Client: The target is a bacterial putative pre-16S rRNA nuclease: MKYLSIDYGAKRVGLAVSDPLGAMAFPLGTIHRTTRDALFAELLRIITKENIEAVVVGLPLSHDTGPNQVQGEQEQLIVRQVKNFAASLGRRIDLPIHLVDEYLTTQEAVARLRESGVSGKRISQVKDAHAAVCILESFLASQKP

The starting minibinder is: GEEEEKEEIEKRLEKFARGLSKKMPKEPRKALLDFIKEHFKKLDPDLFEVLFLSFERFVKRQKKKQ

Predicted structure:
């Protein structure tokens, strides 16, 4: 099964794709800030062009912030935005949409880029696509023992 | 240059192919390698290192399953 994974963000949307058998995850790219309609149009175009059969959407990790409610509120807002995005996408496509709610941190994805020698400036350019790869890898691992 | 980058890509792909498990059947292996070759053709060069990290993680996971 060929998957598209989505790391949904307010400014950028990171994308990754699997091979047709769902064995491995590959970076696809990043959609930069556009209108809501343009984002969905681009996603639908990609889904058709890449012959996508199912979609995986990453939910950001939540964490306890103790007495500082501001960080907790921002994380809850982001989770709500991602769920609303997934619901809107589900109304536009006739494909299964999976939410990955146990995914590992973006910090681990960024750390791997740094260890491979990717410069700090370049990390900011590619981190969203790499996060989408990590989301998809986690999902694919959960599908097989 | 561009020719040196192309040689590096082929070297990394060959290393990945050698790292794949011999237990992997020929047809799925060829299908995966063919997909990777086509994906490189359209992939933004800024993302090549992200793809190489995926190679390393995939090979490592296959070794653990053996």
């Amino acid at each position: 099964m060929k998957y598209l994974s989505i790391d949904y963000g307010a400014k950028r949307v990171g994308l990754a794709v699997s091979d047709p058998l769902g064995a491995m995850a590959f970076p696809l790219g990043t959609i930069h800030r556009t209108t809501r309609d343009a984002l969905f149009a681009e996603l639908l175009r990609i889904i058709t062009k890449e012959n996508i059969e199912a979609v995986v959407v990453g939910l950001p990790l939540s964490h306890d912030t103790g007495p500082n409610q501001v960080q907790g509120e921002q994380e809850q807002l982001i989770v709500r935005q991602v769920k609303n995005f997934a619901a809107s996408l589900g109304r536009r496509i006739d494909l299964p949409i999976h939410l990955v709610d146990e995914y590992l941190t973006t910090q681990e994805a960024v750390a791997r880029l740094r260890e491979s020698g990717v410069s700090g400036k370049r990390i900011s350019q590619v981190k969203d696509a790499h996060a989408a790869v990590c989301i998809l890898e986690s999902f694919l691992a959960s599908q097989k023992p | 240059g561009e020719e040196e980058e192309k040689e590096e890509i082929e070297k990394r792909l060959e290393k990945f192919a050698r790292g794949l498990s011999k237990k992997m059947p020929k047809e799925p292996r060829k299908a995966l390698l063919d997909f990777i070759k086509e994906h490189f053709k359209k992939l933004d060069p800024d993302l090549f290192e992200v793809l190489f990290l995926s190679f390393e993680r995939f090979v490592k996971r296959q070794k653990k399953k053996q």

Consultant: Every structure and binding outcome here is computed, not measured.

Client: Before I order H39R with E49K, do they hurt binding?

Consultant: Yes, predicted binding suffers. Binder Arg39 keeps histidine's packing against target Phe26 but loses its hydrogen bond to the Pro27 backbone. It pairs with target Glu50, which binder Lys42 relinquishes, and sits near positively charged Lys2. Binder Lys49 gains a hydrogen bond to target Ser116's backbone, apparently insufficient compensation.

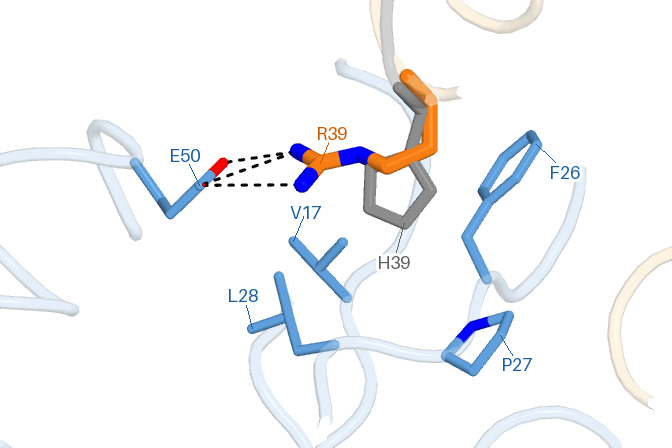
H39R near target Phe26, Pro27 and Glu50, with the old side chain gray, the new orange and target residues blue. Throughout, dashed lines are the polar contacts of just the one model drawn; the discussion ignores those that don't recur across predictions.

Client: Could F35M with I36P weaken the interaction?

Consultant: Yes, probably severely; no reliable complex is predicted. In the binder's second helix, Phe35 touched target Lys2, Ser18, Asp19, Pro20 and Phe26, while Ile36 leaned on Phe26. Losing the ring or putting proline in the helix could be responsible.

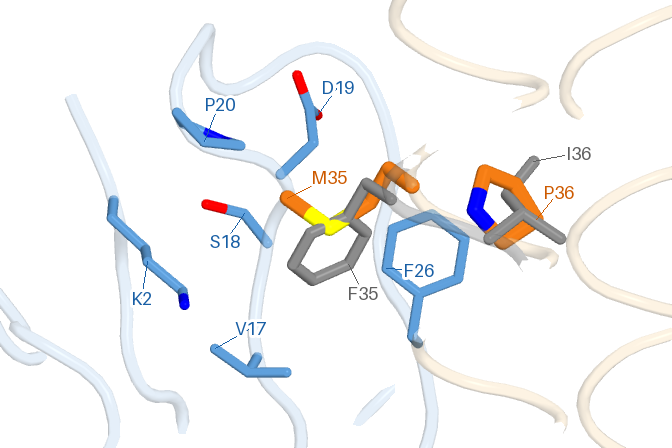
F35M and I36P near target Asp19, Pro20 and Phe26.

Client: With I36A alone, is binding tightened or loosened?

Consultant: Greatly loosened, by the prediction, again without a dependable pose. Alanine suits helices, so the likely problem is losing isoleucine's hydrophobic bulk against target Phe26.

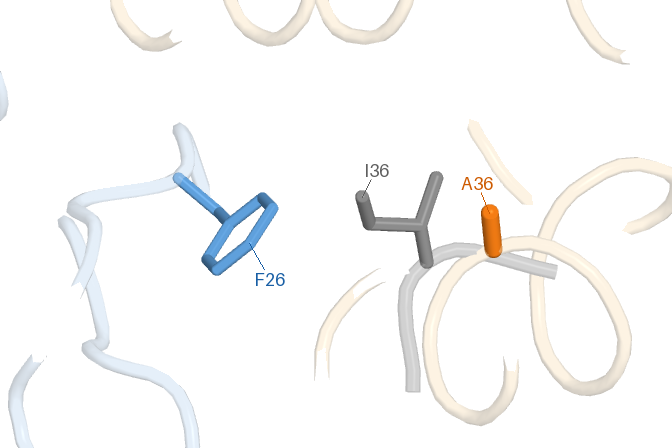
I36A beside target Phe26, with the variant laid onto the earlier pose.

Client: Does P28E outperform the running best?

Consultant: It does in the prediction, and becomes the running best. Both side chains only graze target Leu21, so contacts don't explain it. Glutamate may suit the binder's second helix better than proline.

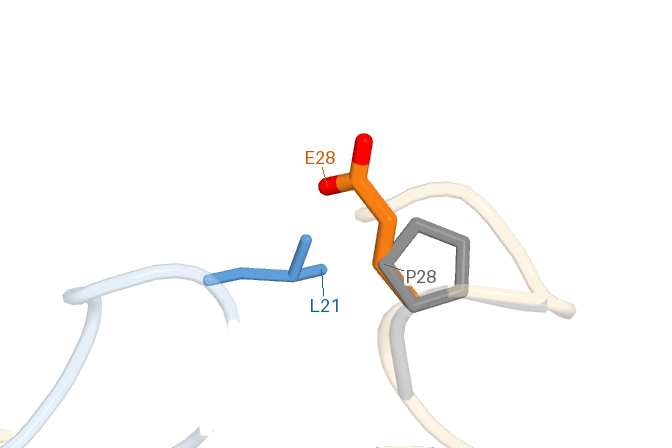
P28E beside target Leu21.

Client: Before I add E28V and E49M, do they hurt binding?

Consultant: Yes, predicted binding suffers badly. Binder Val28 brushes target Asp19, Ala23 and Met24 instead of Leu21, and Met49 scarcely reaches Val118, where glutamate packed. Despite some new contacts, binder Phe16, Leu32 and Phe35 each lose one. Neither edit can be blamed alone.

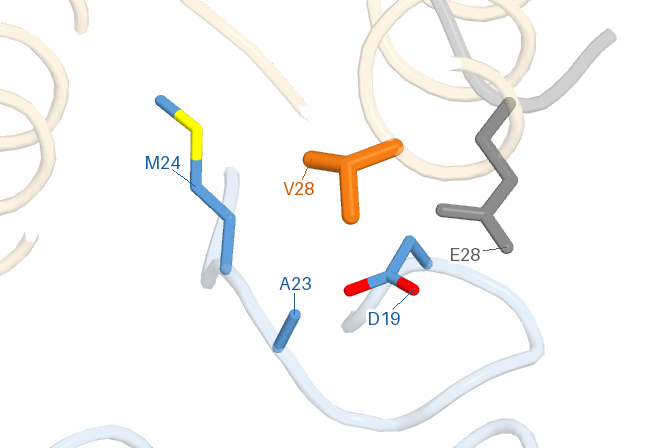
E28V near target Asp19, Ala23 and Met24, with the old binder laid onto the new pose.

Client: Could L43F weaken the interaction?

Consultant: Yes, it likely does. Leucine in this binder loop rested on target Pro27, whereas phenylalanine finds no stable contact. Binder His39 also loses Phe26 and Pro27, and Lys42 its salt bridge, suggesting the ring unsettles its neighbours.

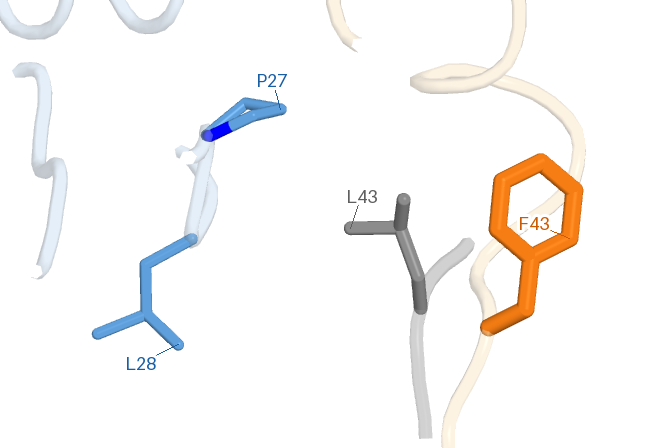
L43F near target Pro27 and Leu28.

Client: With L43N and D46E, is binding tightened or loosened?

Consultant: Loosened, by the prediction. Binder Glu46 reaches target Val126 better than aspartate did, but polar Asn43 only skims Pro27, and the Lys42 salt bridge goes again. Leucine may simply fit this loop best.

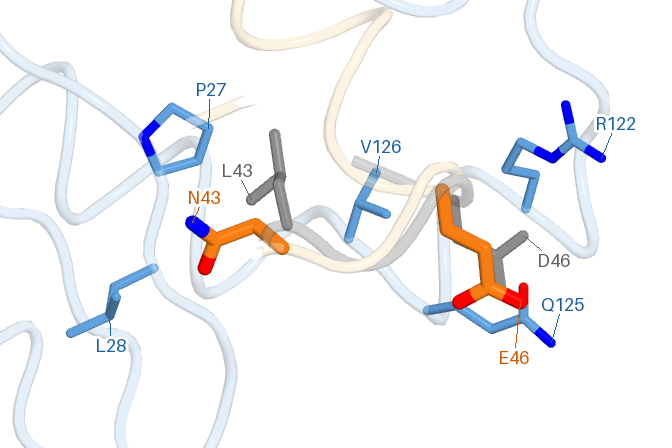
L43N and D46E near target Pro27, Leu28 and Val126.

Client: Does R57V outperform the running best?

Consultant: No, predicted performance is on par. Valine in the binder's third helix still touches target Glu137 but cannot form arginine's salt bridge, while binder Ser54 gains a hydrogen bond to target Ala25's backbone. The bridge seems dispensable, and we keep Arg57.

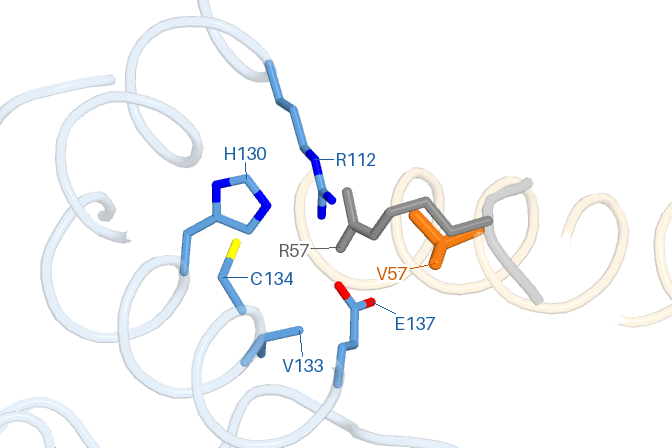
R57V near target Arg112, His130 and Glu137.

Client: Before I order E49D with L53I, do they hurt binding?

Consultant: No, they are predicted to be essentially neutral, and aren't carried forward. Binder Asp49 retains target Val118 and adds a salt bridge to Arg122, while Ile53 covers Leu113 and Ser116 as leucine did. Both preserve the original chemistry.

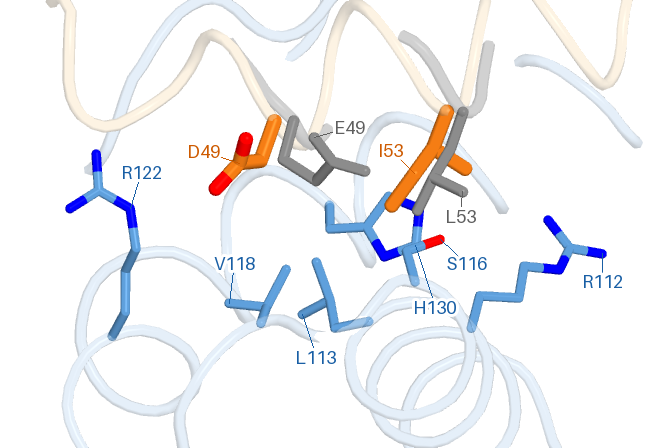
E49D and L53I near target Leu113, Ser116, Val118 and Arg122.

Client: Could I36F with L51K weaken the interaction?

Consultant: Yes, probably drastically, with no trustworthy pose predicted. Binder Ile36 and Leu51 both lay against target Phe26, and Leu51 also met Pro27. The larger ring might crowd this hydrophobic patch, or lysine might bury a charge there.

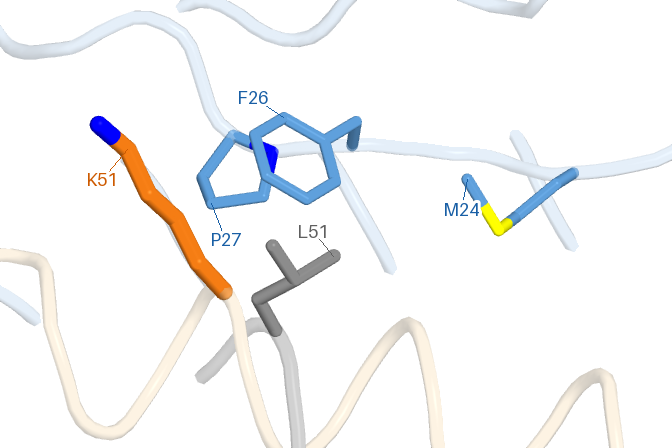
L51K near target Met24, Phe26 and Pro27.

Client: With L47Q, is binding tightened or loosened?

Consultant: Much looser, by the prediction. Binder Leu47 bridged target Pro27, Val126 and Ala129; glutamine keeps only Val126. A polar amide probably suits these nonpolar side chains poorly, and a new salt bridge from binder Glu49 to Arg122 doesn't rescue it.

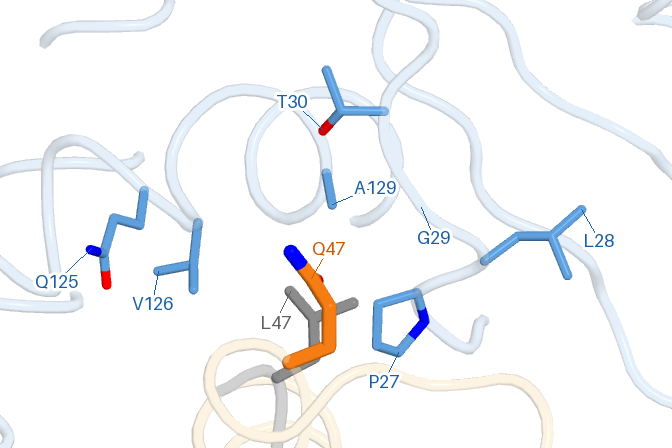
L47Q near target Pro27, Val126 and Ala129.

Client: Does F35L with L53I outperform the running best?

Consultant: No, it is predicted to underperform. Binder Leu35 keeps target Asp19 and Pro20 but loses Lys2, Ser18 and Phe26. Ile53 moves from Leu113 and Ser116 to Arg112 and His130. Since L53I was tolerated alongside E49D, the missing ring is the likelier cause.

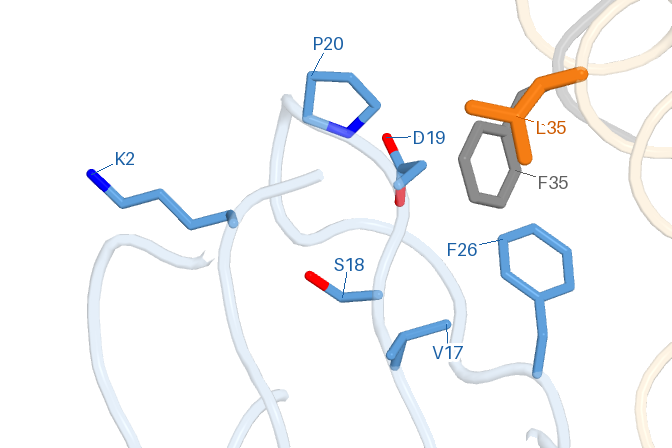
F35L near target Asp19, Pro20 and Phe26.

Client: Before I order L51V with F58D, do they hurt binding?

Consultant: Yes, predicted binding suffers heavily, and no convincing complex emerges. Valine shortens the binder's reach toward target Phe26 and Pro27, while aspartate puts a charge where Phe58 covered Ala23 and Met24. Either could undermine the hydrophobic packing.

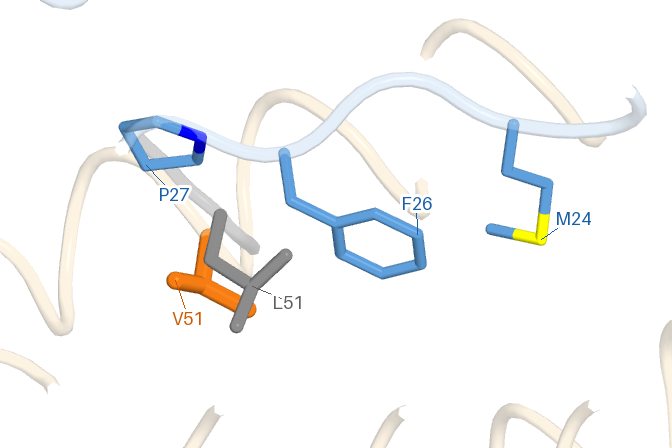
L51V near target Met24, Phe26 and Pro27.

Client: Could H39F with V50Y weaken the interaction?

Consultant: Unlikely; they are predicted to strengthen it, making this candidate the running best. Binder Phe39 trades histidine's hydrogen bond for packing on both target Phe26 and Pro27. Tyr50 leaves valine's partners Pro27 and Val126, keeps His130 and reaches Arg112 and Leu113. The pose shifts, pairing binder Asp44 with target Arg122 and separating Lys42 from target Glu50. Broader aromatic packing may explain the gain, though neither edit is isolated.

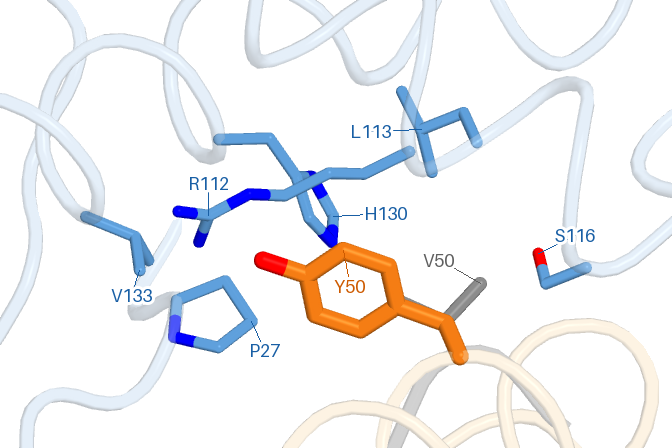
V50Y near target Arg112, Leu113 and His130, with the old binder laid onto the new pose.

Client: With L13I and K42R, is binding tightened or loosened?

Consultant: Tightened, by the prediction, so both join the running best. Binder Arg42 restores the salt bridge to target Glu50, plausibly through its longer reach. Position 13 has no lasting target contact either way, although an effect within the binder remains possible.

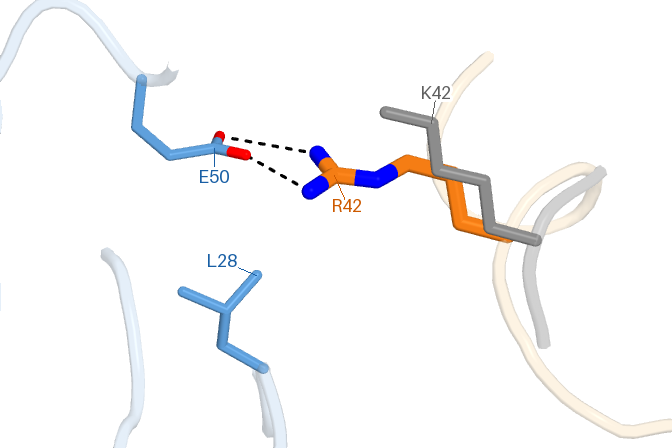
K42R near target Leu28 and Glu50.

Client: Does R61K outperform the running best?

Consultant: No, predicted performance is on par, so Arg61 stays. It pairs with target Glu137 but sits near positive Arg112. Lysine gives up both, so the lost attraction and repulsion may cancel.

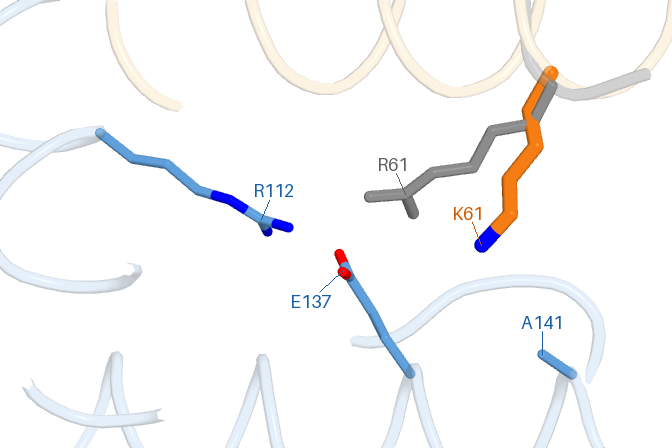
R61K near target Arg112 and Glu137.

Client: Before I order Y50W with R57E, do they hurt binding?

Consultant: Yes, predicted binding falls sharply. Binder Glu57 removes a like-charge pairing with target Arg112, but Trp50 swaps Arg112 for Val126. Binder Phe39 loses Pro27, Leu47 loses His130 and Leu53 loses Glu115. The bulkier ring may displace them, though the charge reversal could contribute.

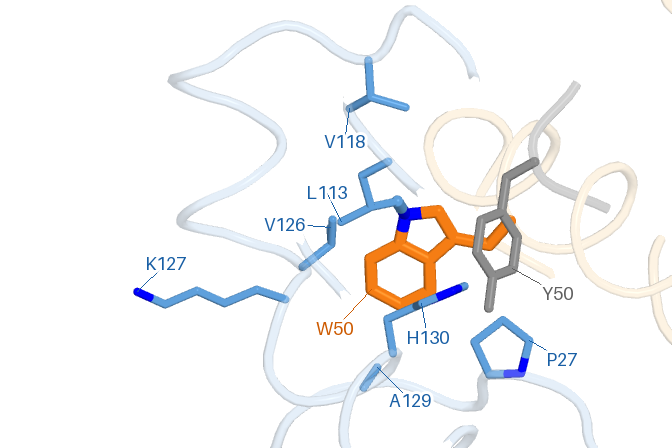
Y50W near target Leu113, Val126 and His130.

Client: Which design comes out best overall?

Consultant: The one carrying L13I, P28E, H39F, K42R and V50Y, predicted to bind far better than the start, with a confidently modelled interface: GEEEEKEEIEKRIEKFARGLSKKMPKEERKALLDFIKEFFKRLDPDLFEYLFLSFERFVKRQKKKQ

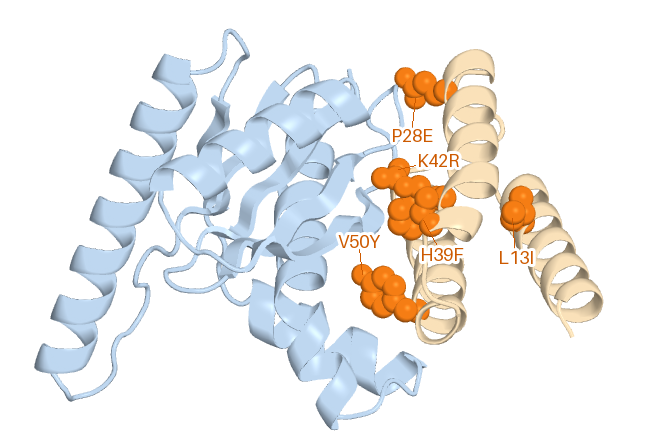
The final complex, with the target pale blue, the binder pale orange and side chains differing from the start as orange spheres.

Client: What does this target want from a binder?

Consultant: The predictions favor hydrophobic coverage of the target's Asp19 to Pro27 stretch, especially Phe26, by binder Leu32, Phe35, Ile36, Phe39, Leu51, Phe55 and Phe58. Against the target's helices, they favor Leu47 and Tyr50, with the tyrosine spanning Arg112, Leu113 and His130. Binder Glu28 and Leu43 are worth keeping, as are Arg42 facing target Glu50 and Asp44 and Asp46 facing Arg122. Salt bridges to target Glu137 look optional.

They disfavor shrinking Ile36, making Leu47 polar or enlarging Leu43. Paired edits also caution against charges at binder positions 51 and 58, losing the ring at 35, and tryptophan at 50.